# Designing an antibody Fv against a molybdopterin synthase sulfur carrier subunit

The target is the molybdopterin synthase sulfur carrier subunit from the TACK group.

Target sequence: MMKIKVKFFALIRELAGTKEIEIECREGMKISDLLRELTNTLPDKFREYVFEGSEVSKSLIILVNGKGISEMKGLETELKDSDEIALLPPVSGG

Starting Fv, with VH and VL each numbered sequentially: VH: QVQLQQPGAELVKPGASVKLSCKASGYTFTNYRVHWVKQRPGHGLEWIGEISSYNGRANYNEKIQKKATLTADKSSSTAFMQLSSLTSEDSAVYYCARKDLTKNDMVWGAGTTVTVSS VL: DILLTQSPAILSVSPGERVSFSCRASQSIDDWVHWYQQRTNGSPRLLIKYATTRMSGIPSRFSGSGSGTDFTLSINSVESEDIANYYCQQNFEPILTFGSGTKLEIK

Structure prediction before any mutation:
């Protein structure tokens, strides 16, 4: 099992009800899997923000160790032990 | 330590209602949903539904006849399930459960045994 | 909706034997299958997550395999404390679906 830290920022912190959580994940888990676990567990308001219908919200910013997943494999980016994942809302006016 | 406390047994008559409690401790109650699962004697586990303790919204298993109404009380950190119009088919153990992401596991209550008997 | 079919309903084996539990999903759910043990009068206990990942504290005699639609839980040397019902469960969709269960008996 891997240990992953997830940090929630700004509005997402309010929706999650905490600033961070540490999660045990299986090796080979992807960002999409992590989001599924979080939205199946955290309050409904968090799920409603992260997903627009059945798809991950395009305005959600996801960083792996400070690097945006768009610079990686997107939602298919694999997690590694001790990764820090940041979930952020878009900047104002963006 | 995350814990869910349930009363052990309820004896009720057909046609009556019962309200089952699930008292949470060891975590921020409003941060996690609570699931409810039914198990009839000699049968498997059946998901009844879940409730968000944050906003009181419940989602129910649409494949089964609705017997349950789920509620949550933030001030007492307690989730409730009311079962109505009880019949012998409702005699079962009812579990509450909550996901523990830190341990990647479910935390289960010990279950409440409901016996519907004339 | 995803249906989980477990077979057989009852497995009866001698101590030390290898046993396998089958779970089949009605559609592909990748590796989002979880296996639970439930002893008589006990709460369900998670053994295996994501088809193959053994939970901390679970004896190494337990293992899981499979992906897509066909999944297997195995005990390579059954012990008397393994007498229980075993359930597969999925949450690939937000509804928690359980299989019908397989009861393990010791001869």
């Amino acid at each position: 099992m891997m240990k992953i830290k997830v940090k929630f920022f700004a509005l997402i912190r309010e929706l999650a009800g905490t600033k961070e959580i540490e999660i045990e994940c299986r090796e080979g888990m992807k960002i999409s899997d992590l989001l599924r676990e979080l939205t199946n567990t955290l309050p409904d308001k968090f799920r409603e923000y992260v997903f627009e219908g059945s798809e991950v919200s395009k305005s959600l910013i996801i960083l792996v160790n400070g690097k945006g997943i768009s610079e990686m494999k997107g939602l298919e980016t694999e997690l590694k032990d001790s990764d820090e994942i940041a979930l952020l809302p878009p900047v104002s006016g963006g | 330590q995350v814990q869910l406390q349930q009363p052990g047994a309820e004896l009720v008559k057909p046609g009556a209602s019962v309200k089952l409690s699930c008292k949470a401790s060891g975590y921020t109650f409003t941060n996690y949903r609570v699931h409810w699962v039914k198990q009839r004697p000699g049968h498997g586990l059946e998901w009844i539904g879940e409730i968000s303790s944050y906003n009181g919204r419940a989602n129910y298993n649409e494949k089964i006849q609705k017997k349950a109404t789920l509620t949550a009380d933030k001030s007492s950190s307690t989730a409730f399930m009311q079962l109505s119009s009880l019949t012998s088919e409702d005699s079962a153990v009812y579990y509450c459960a909550r996901k523990d992401l830190t341990k990647n596991d479910m935390v289960w209550g010990a279950g409440t045994t409901v016996t519907v008997s004339s | 909706d995803i249906l989980l079919t477990q077979s057989p309903a009852i497995l009866s084996v001698s101590p030390g034997e290898r046993v396998s539990f089958s779970c089949r999903a009605s559609q592909s759910i990748d590796d989002w299958v979880h296996w639970y043990q439930q002893r008589t009068n006990g709460s369900p206990r998670l053994l295996i997550k994501y088809a193959t990942t053994r939970m901390s504290g679970i004896p190494s005699r337990f293992s899981g395999s499979g992906s897509g639609t066909d999944f297997t839980l195995s005990i390579n040397s059954v012990e008397s404390e393994d007498i229980a019902n075993y359930y597969c469960q999925q949450n690939f969709e937000p509804i928690l679906t359980f299989g019908s269960g397989t009861k393990l008996e010791i001869k």

Every structure here is a computed model of binder and target, and every outcome is a prediction rather than a measurement.

## VH S52->P

Q: VH S52, in CDR-H2, only grazes target P43. What does a rigid proline do there?

A: The change is predicted to be harmless, but no improvement, so the parent sequence stays. Proline brushes target D44 instead, and VL N91 gains a hydrogen bond to target E37. A compact residue seems to fit.

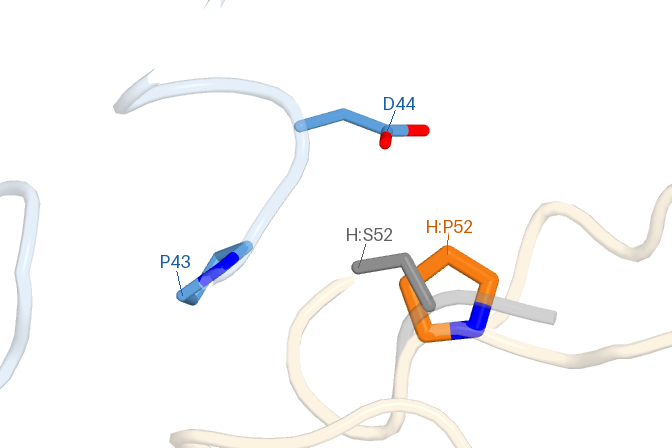
VH S52->P near target P43 and D44, with the old side chain gray, the new one orange and target residues blue. The close-ups each come from a single predicted structure, whose polar contacts are dashed; the description keeps to bonds found in a majority of the models.

## VH K103->W / VL Y50->E

Q: VH K103 lightly touches target E24, while VL Y50 packs against target R26 and hydrogen-bonds to target E37. How do tryptophan and glutamate fare?

A: Predicted affinity decreases sharply, and no reliable pose emerges. The new glutamate may repel target E37, though the bulky tryptophan could also be responsible.

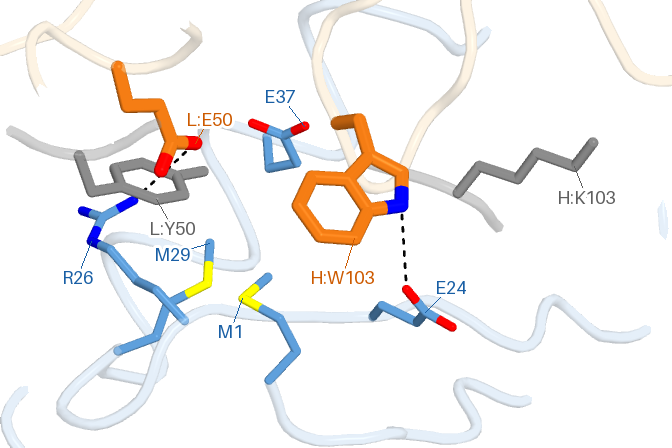
VH K103->W / VL Y50->E with target E24, R26 and E37.

## VL Y50->V / T53->Y

Q: VL Y50 contacts target R26 and E37, and VL T53 skims target M1 and R26. What if the tyrosine moves along CDR-L2?

A: The variant is a poorer predicted binder, with an uncertain pose. Valine lacks the hydrogen-bonding hydroxyl, and a ring at VL 53 may be no substitute.

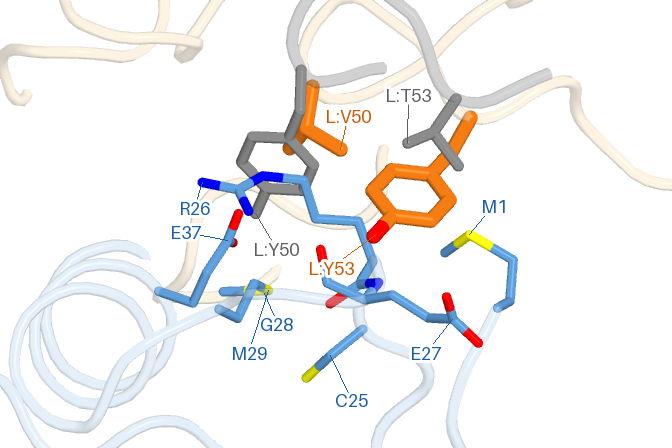
VL Y50->V / T53->Y laid onto the parent pose, with target M1, R26 and E37.

## VH R33->T / VL D31->S

Q: VH R33 hydrogen-bonds to the backbone of target T39, N40 and L42 and rests on target T41. VL D31 forms a salt bridge with target R26. What happens when both become small and neutral?

A: The pair is predicted to destabilize the complex, and the model cannot place the binder with confidence. Serine gives up the charge pairing and threonine the long reach, but their effects cannot be separated here.

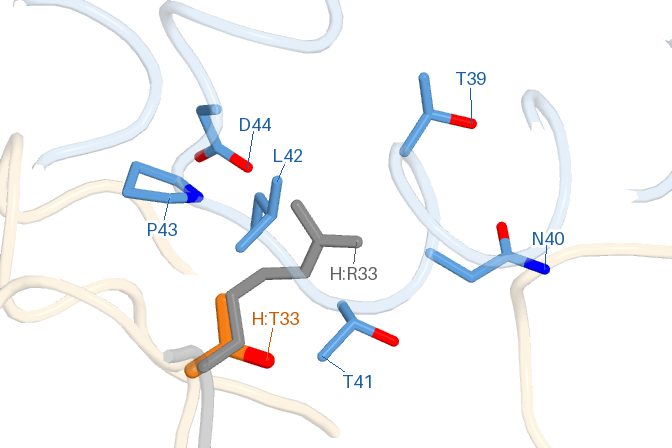
VH R33->T laid onto the parent pose, with target T39 through D44.

## VL Y50->D / T53->E

Q: VL Y50 and T53 both border target R26, and VL Y50 also reaches target E37. How do two acids behave here?

A: This variant is predicted to bind far more weakly. No dependable pose is found. Any attraction to target R26 is perhaps outweighed by losing the ring and adding negative charge near target E37.

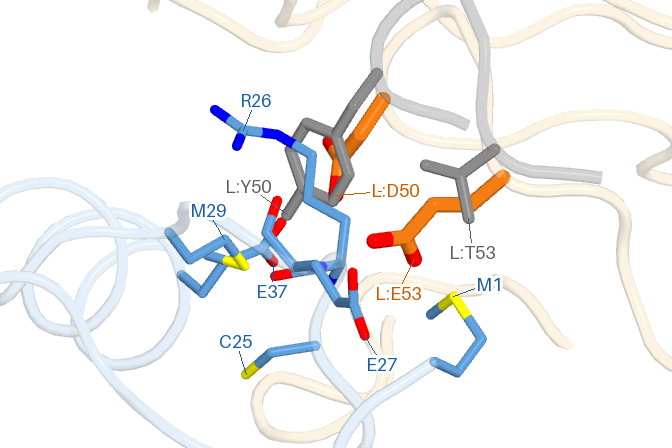
VL Y50->D / T53->E laid onto the parent pose, with target R26 and E37.

## VH R33->S / S52->A

Q: VH R33 holds the target backbone at T39, N40 and L42, and VH S52 sits lightly against target P43. What follows from shrinking both?

A: Predicted affinity is about unchanged, and the parent sequence is kept. Both new residues just reach target D44, while CDR-H3 rearranges. VH K99 trades its salt bridge with target E37 for a hydrogen bond to the target N40 backbone, and VH N104 takes up target E37. VH L101 leaves target I23 and E24 for L42. These shifts may compensate for the missing arginine.

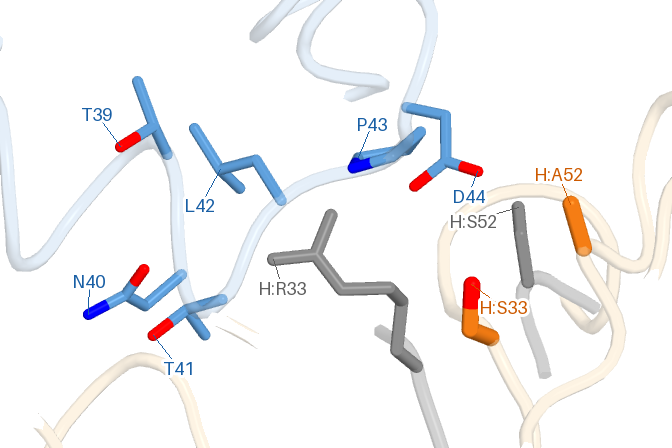
VH R33->S / S52->A with target T39 through D44.

## VH R33->P / VL P94->G

Q: VH R33 bonds to the target backbone, and VL P94 leans on target R47. What if CDR-H1 gains a proline and CDR-L3 loses one?

A: Together the changes are predicted to be harmful, and the pose is unresolved. Proline restricts a backbone and glycine loosens it, so either loop may lose its shape.

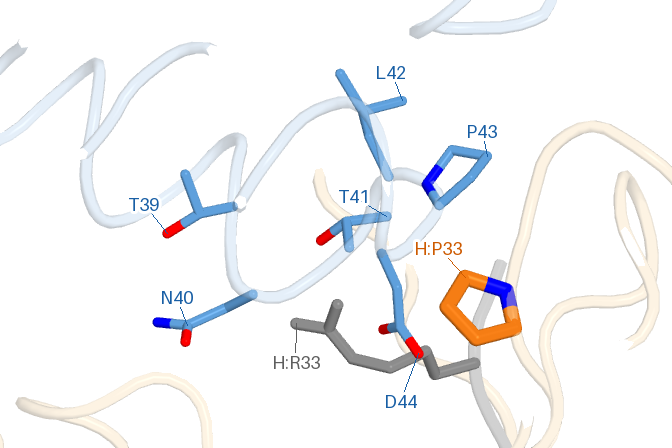
VH R33->P with target T39 through D44.

## VH R57->H / VL D31->E

Q: VH R57 forms a salt bridge with target E48, as VL D31 does with target R26. How do these chemically related replacements perform?

A: Predicted affinity decreases, with no trustworthy pose. Histidine is shorter than arginine and mostly neutral, while glutamate keeps the charge but extends it farther. Either could upset a salt bridge.

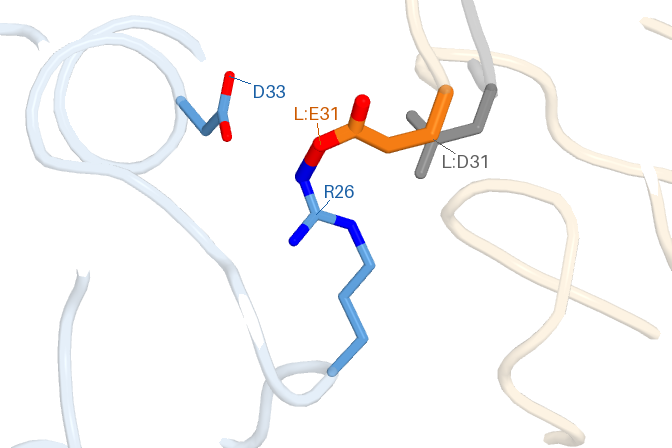
VL D31->E with target R26 and D33.

## VH S52->I

Q: VH S52 makes only glancing contact with target P43. What does a larger hydrophobic residue do?

A: It is predicted to destabilize the complex, and the binder's placement becomes uncertain. Since proline and alanine are tolerated, branched isoleucine is probably too bulky.

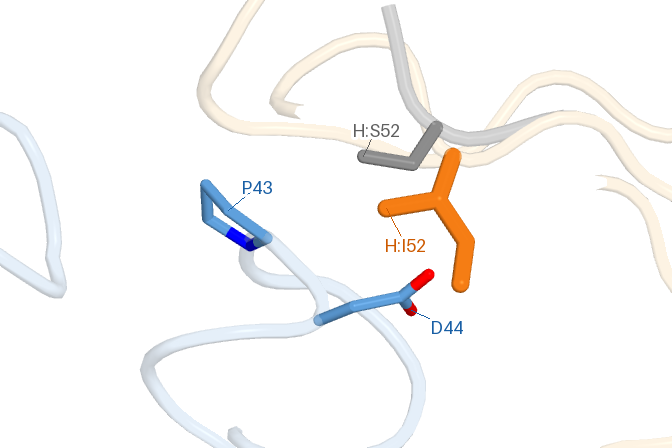
VH S52->I laid onto the parent pose, with target P43 and D44.

## VL Y50->R

Q: VL Y50 lies against target R26 and bonds to target E37. How does arginine compare?

A: The variant is predicted to bind more weakly and yields no convincing pose. Arginine could pair with target E37 but would face the like charge of target R26. A neutral ring with a hydroxyl seems to suit both neighbors.

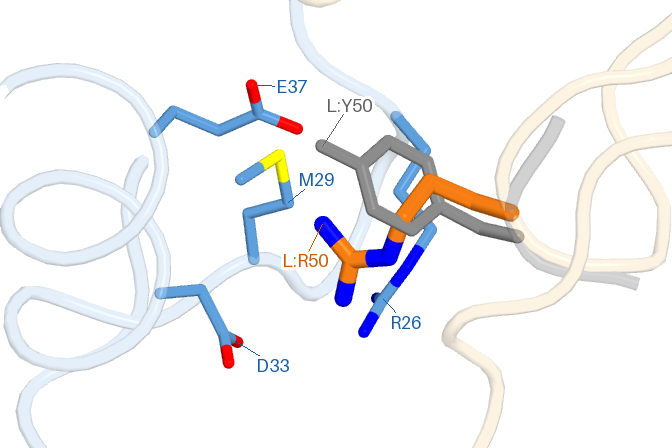
VL Y50->R laid onto the parent pose, with target R26 and E37.

## VL F92->W

Q: VL F92, in CDR-L3, packs on target R36 and hydrogen-bonds to it through its own backbone. What does a larger ring do?

A: The variant is a better predicted binder and becomes the parent sequence. Tryptophan keeps both interactions, VL N91 gains a hydrogen bond to target E37, and VL P94 shifts from target R47 to N40. The broad indole probably offers the arginine a better surface.

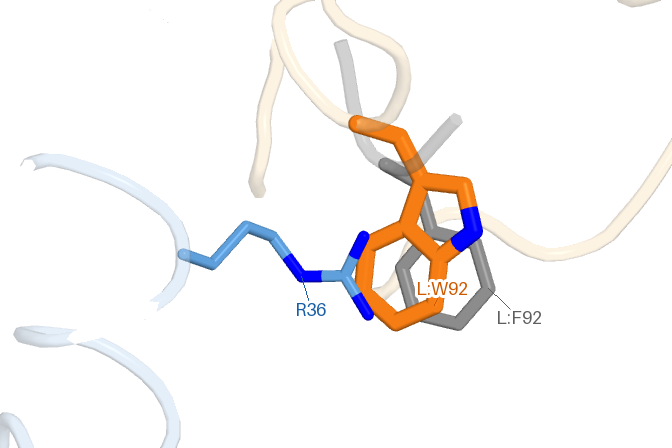
VL F92->W with target R36.

## VL W32->E / Y50->N

Q: VL W32 covers target M29, D33, R36 and E37, while VL Y50 contacts target R26, M29 and E37. What happens with polar side chains in place of the rings?

A: Predicted affinity decreases greatly, and no pose is credible. Much packing surface disappears, and glutamate would sit near acidic target D33 and E37. Either change could contribute.

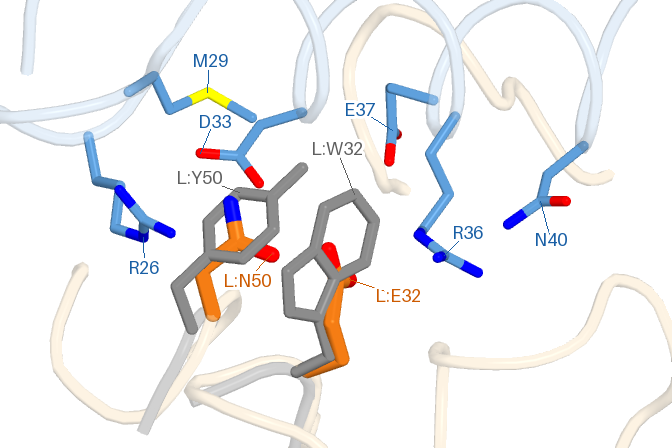
VL W32->E / Y50->N laid onto the parent pose, with target R26, D33, R36 and E37.

## VH T30->E / VL D31->N

Q: VH T30 is just within reach of target P43, and VL D31 pairs with target R26. What if VH gains an acid as VL loses one?

A: This is a far poorer predicted binder, without a settled pose. Asparagine resembles aspartate but cannot form the salt bridge. The added glutamate may also play a part.

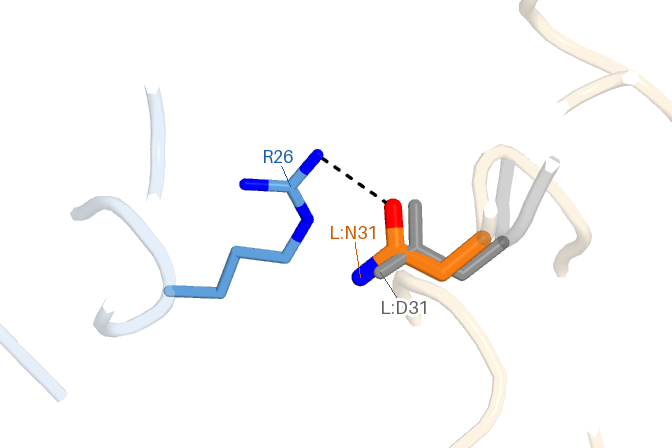
VL D31->N with target R26.

## VL D31->S

Q: VL D31 supplies the salt bridge to target R26. What does serine do on its own?

A: The change is predicted to be harmful. Serine keeps no steady hold on the target. VL P94 regains target R47, but VH E50 comes close to the like-charged target D44. The lost salt bridge is the likeliest cause.

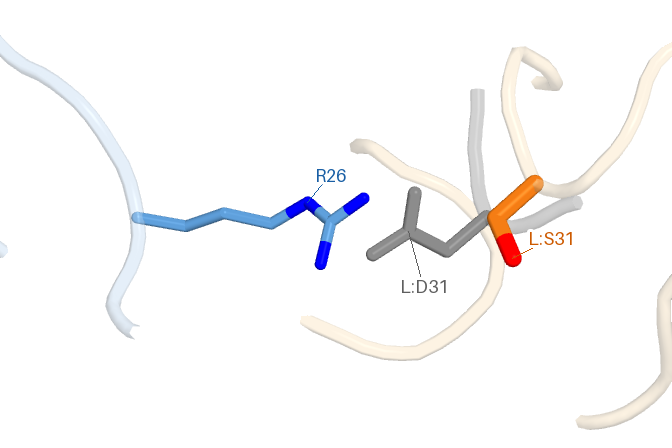
VL D31->S with target R26.

## VH Y32->G / T102->N

Q: VH Y32 packs against target T41 and L42, and VH T102 grazes target E22 and E24. How do glycine and asparagine fare together?

A: The variant is predicted to bind more tightly and is the new parent sequence. Glycine only brushes target T41, and asparagine skims target E22, I23 and E24. VL N91 gains packing on target N40 but loses its bond to target E37, and VH R33 releases the target N40 backbone. These contacts do not explain the gain, and neither change can be credited alone.

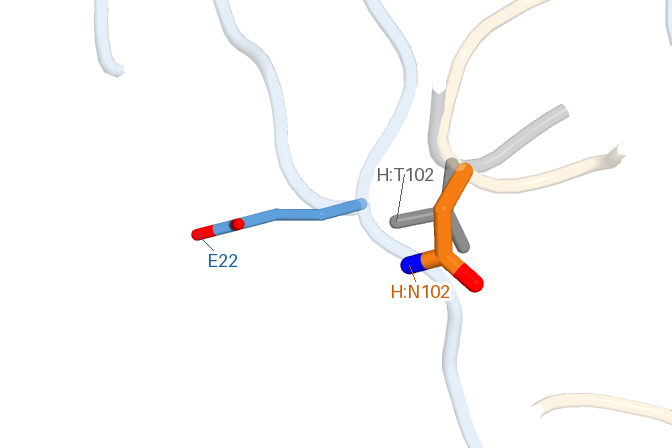
VH T102->N with target E22.

## VH L101->G

Q: VH L101, in CDR-H3, now packs on target T41. What follows from removing its side chain?

A: The complex is predicted to be strongly destabilized. Glycine makes no lasting contact, and VH N31 loses target G17, although VH N59 gains a hydrogen bond to target D44. Leucine probably anchors the loop, which glycine would also make more flexible.

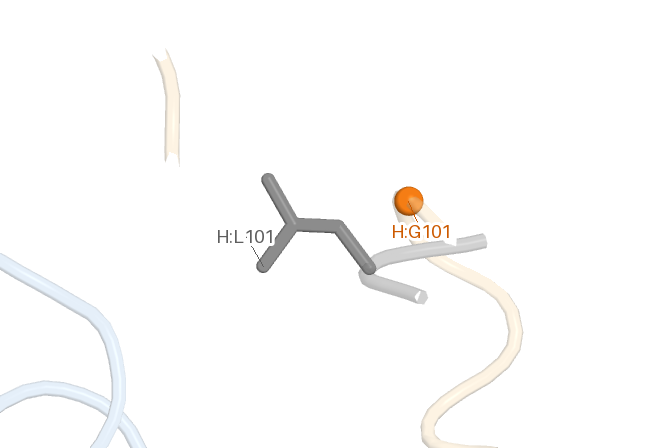
VH L101->G, with the parent binder laid onto the new pose and no target residue near enough to draw.

## VL W92->D

Q: VL W92 lies against target R36 and bonds to it through the backbone. How does an opposite charge compare with the ring?

A: The change is predicted to be very harmful, leaving the pose undetermined. Charge apparently cannot replace the aromatic surface that phenylalanine and tryptophan provide.

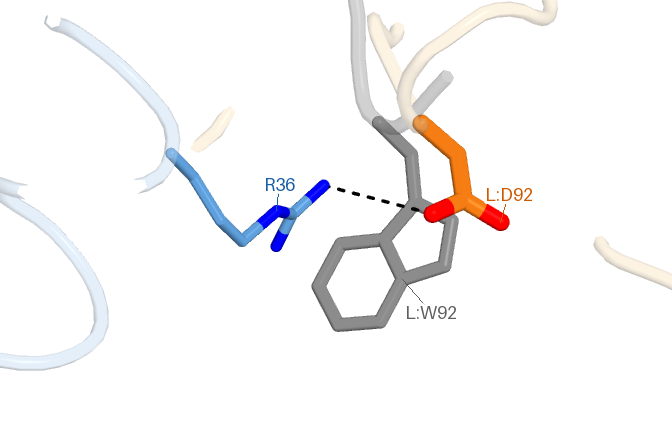
VL W92->D with target R36.

## VH Y54->A

Q: VH Y54, in CDR-H2, packs on target G17 and P43. What does alanine do in its place?

A: Predicted affinity increases greatly, and the change is kept. Alanine still meets target P43, and packing appears between VH S52 and target P43, VH R33 and target D44, and VH N31 and target T18. VH N31 loses its hydrogen bond to target G17, and VL N91 its packing on target N40. The tyrosine may have been holding the neighboring residues away from the target.

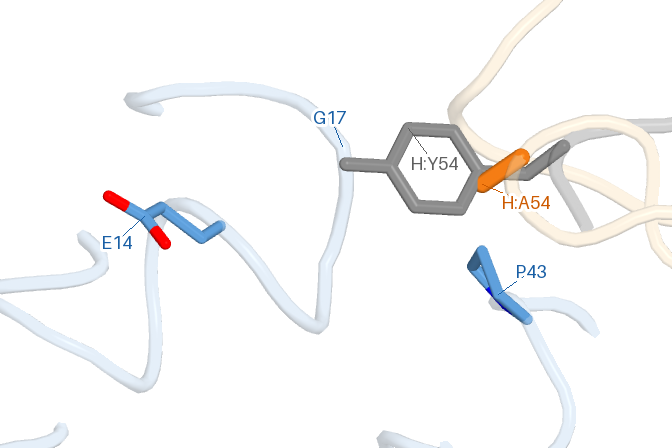
VH Y54->A with target E14, G17 and P43.

## What this target wants

The best design carries VH Y32->G / Y54->A / T102->N and VL F92->W. It is a far better predicted binder than the start, with a confidently modeled interface.

Final sequence: VH: QVQLQQPGAELVKPGASVKLSCKASGYTFTNGRVHWVKQRPGHGLEWIGEISSANGRANYNEKIQKKATLTADKSSSTAFMQLSSLTSEDSAVYYCARKDLNKNDMVWGAGTTVTVSS VL: DILLTQSPAILSVSPGERVSFSCRASQSIDDWVHWYQQRTNGSPRLLIKYATTRMSGIPSRFSGSGSGTDFTLSINSVESEDIANYYCQQNWEPILTFGSGTKLEIK

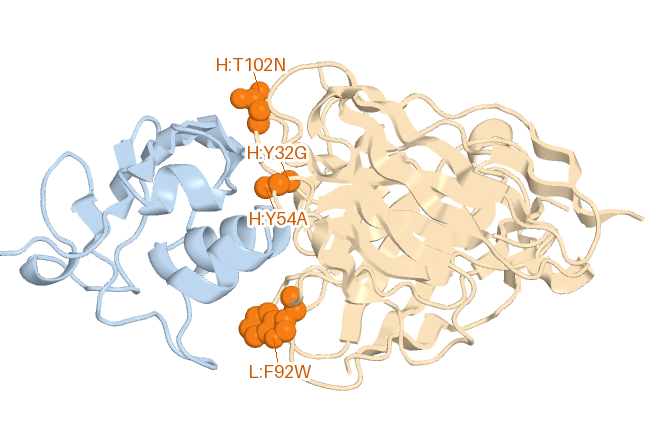
The final complex, with the target pale blue, the binder pale orange and side chains that differ from the start as orange spheres.

In VL, the predictions favor aromatic rings against target R26, R36 and E37: tryptophan at 92, tyrosine at 50 and probably tryptophan at 32, which is only changed in a pair. They also favor aspartate at VL 31, opposite target R26.

In VH, they favor leucine at 101, packed on target I23, E37 and T41, and compact residues at 52 and 54 beside target P43. VH G32 and N102 are supported only together. The final model also pairs VH K99 with target E37 and VH R57 with target D44 and E48, though neither is tested alone. VH R33 bonds to the target backbone but appears replaceable by serine when VH 52 is alanine.

The predictions argue against trading the VL rings for charges, neutralizing VL D31, removing the VH L101 side chain, or placing bulky residues at VH 52 and 54.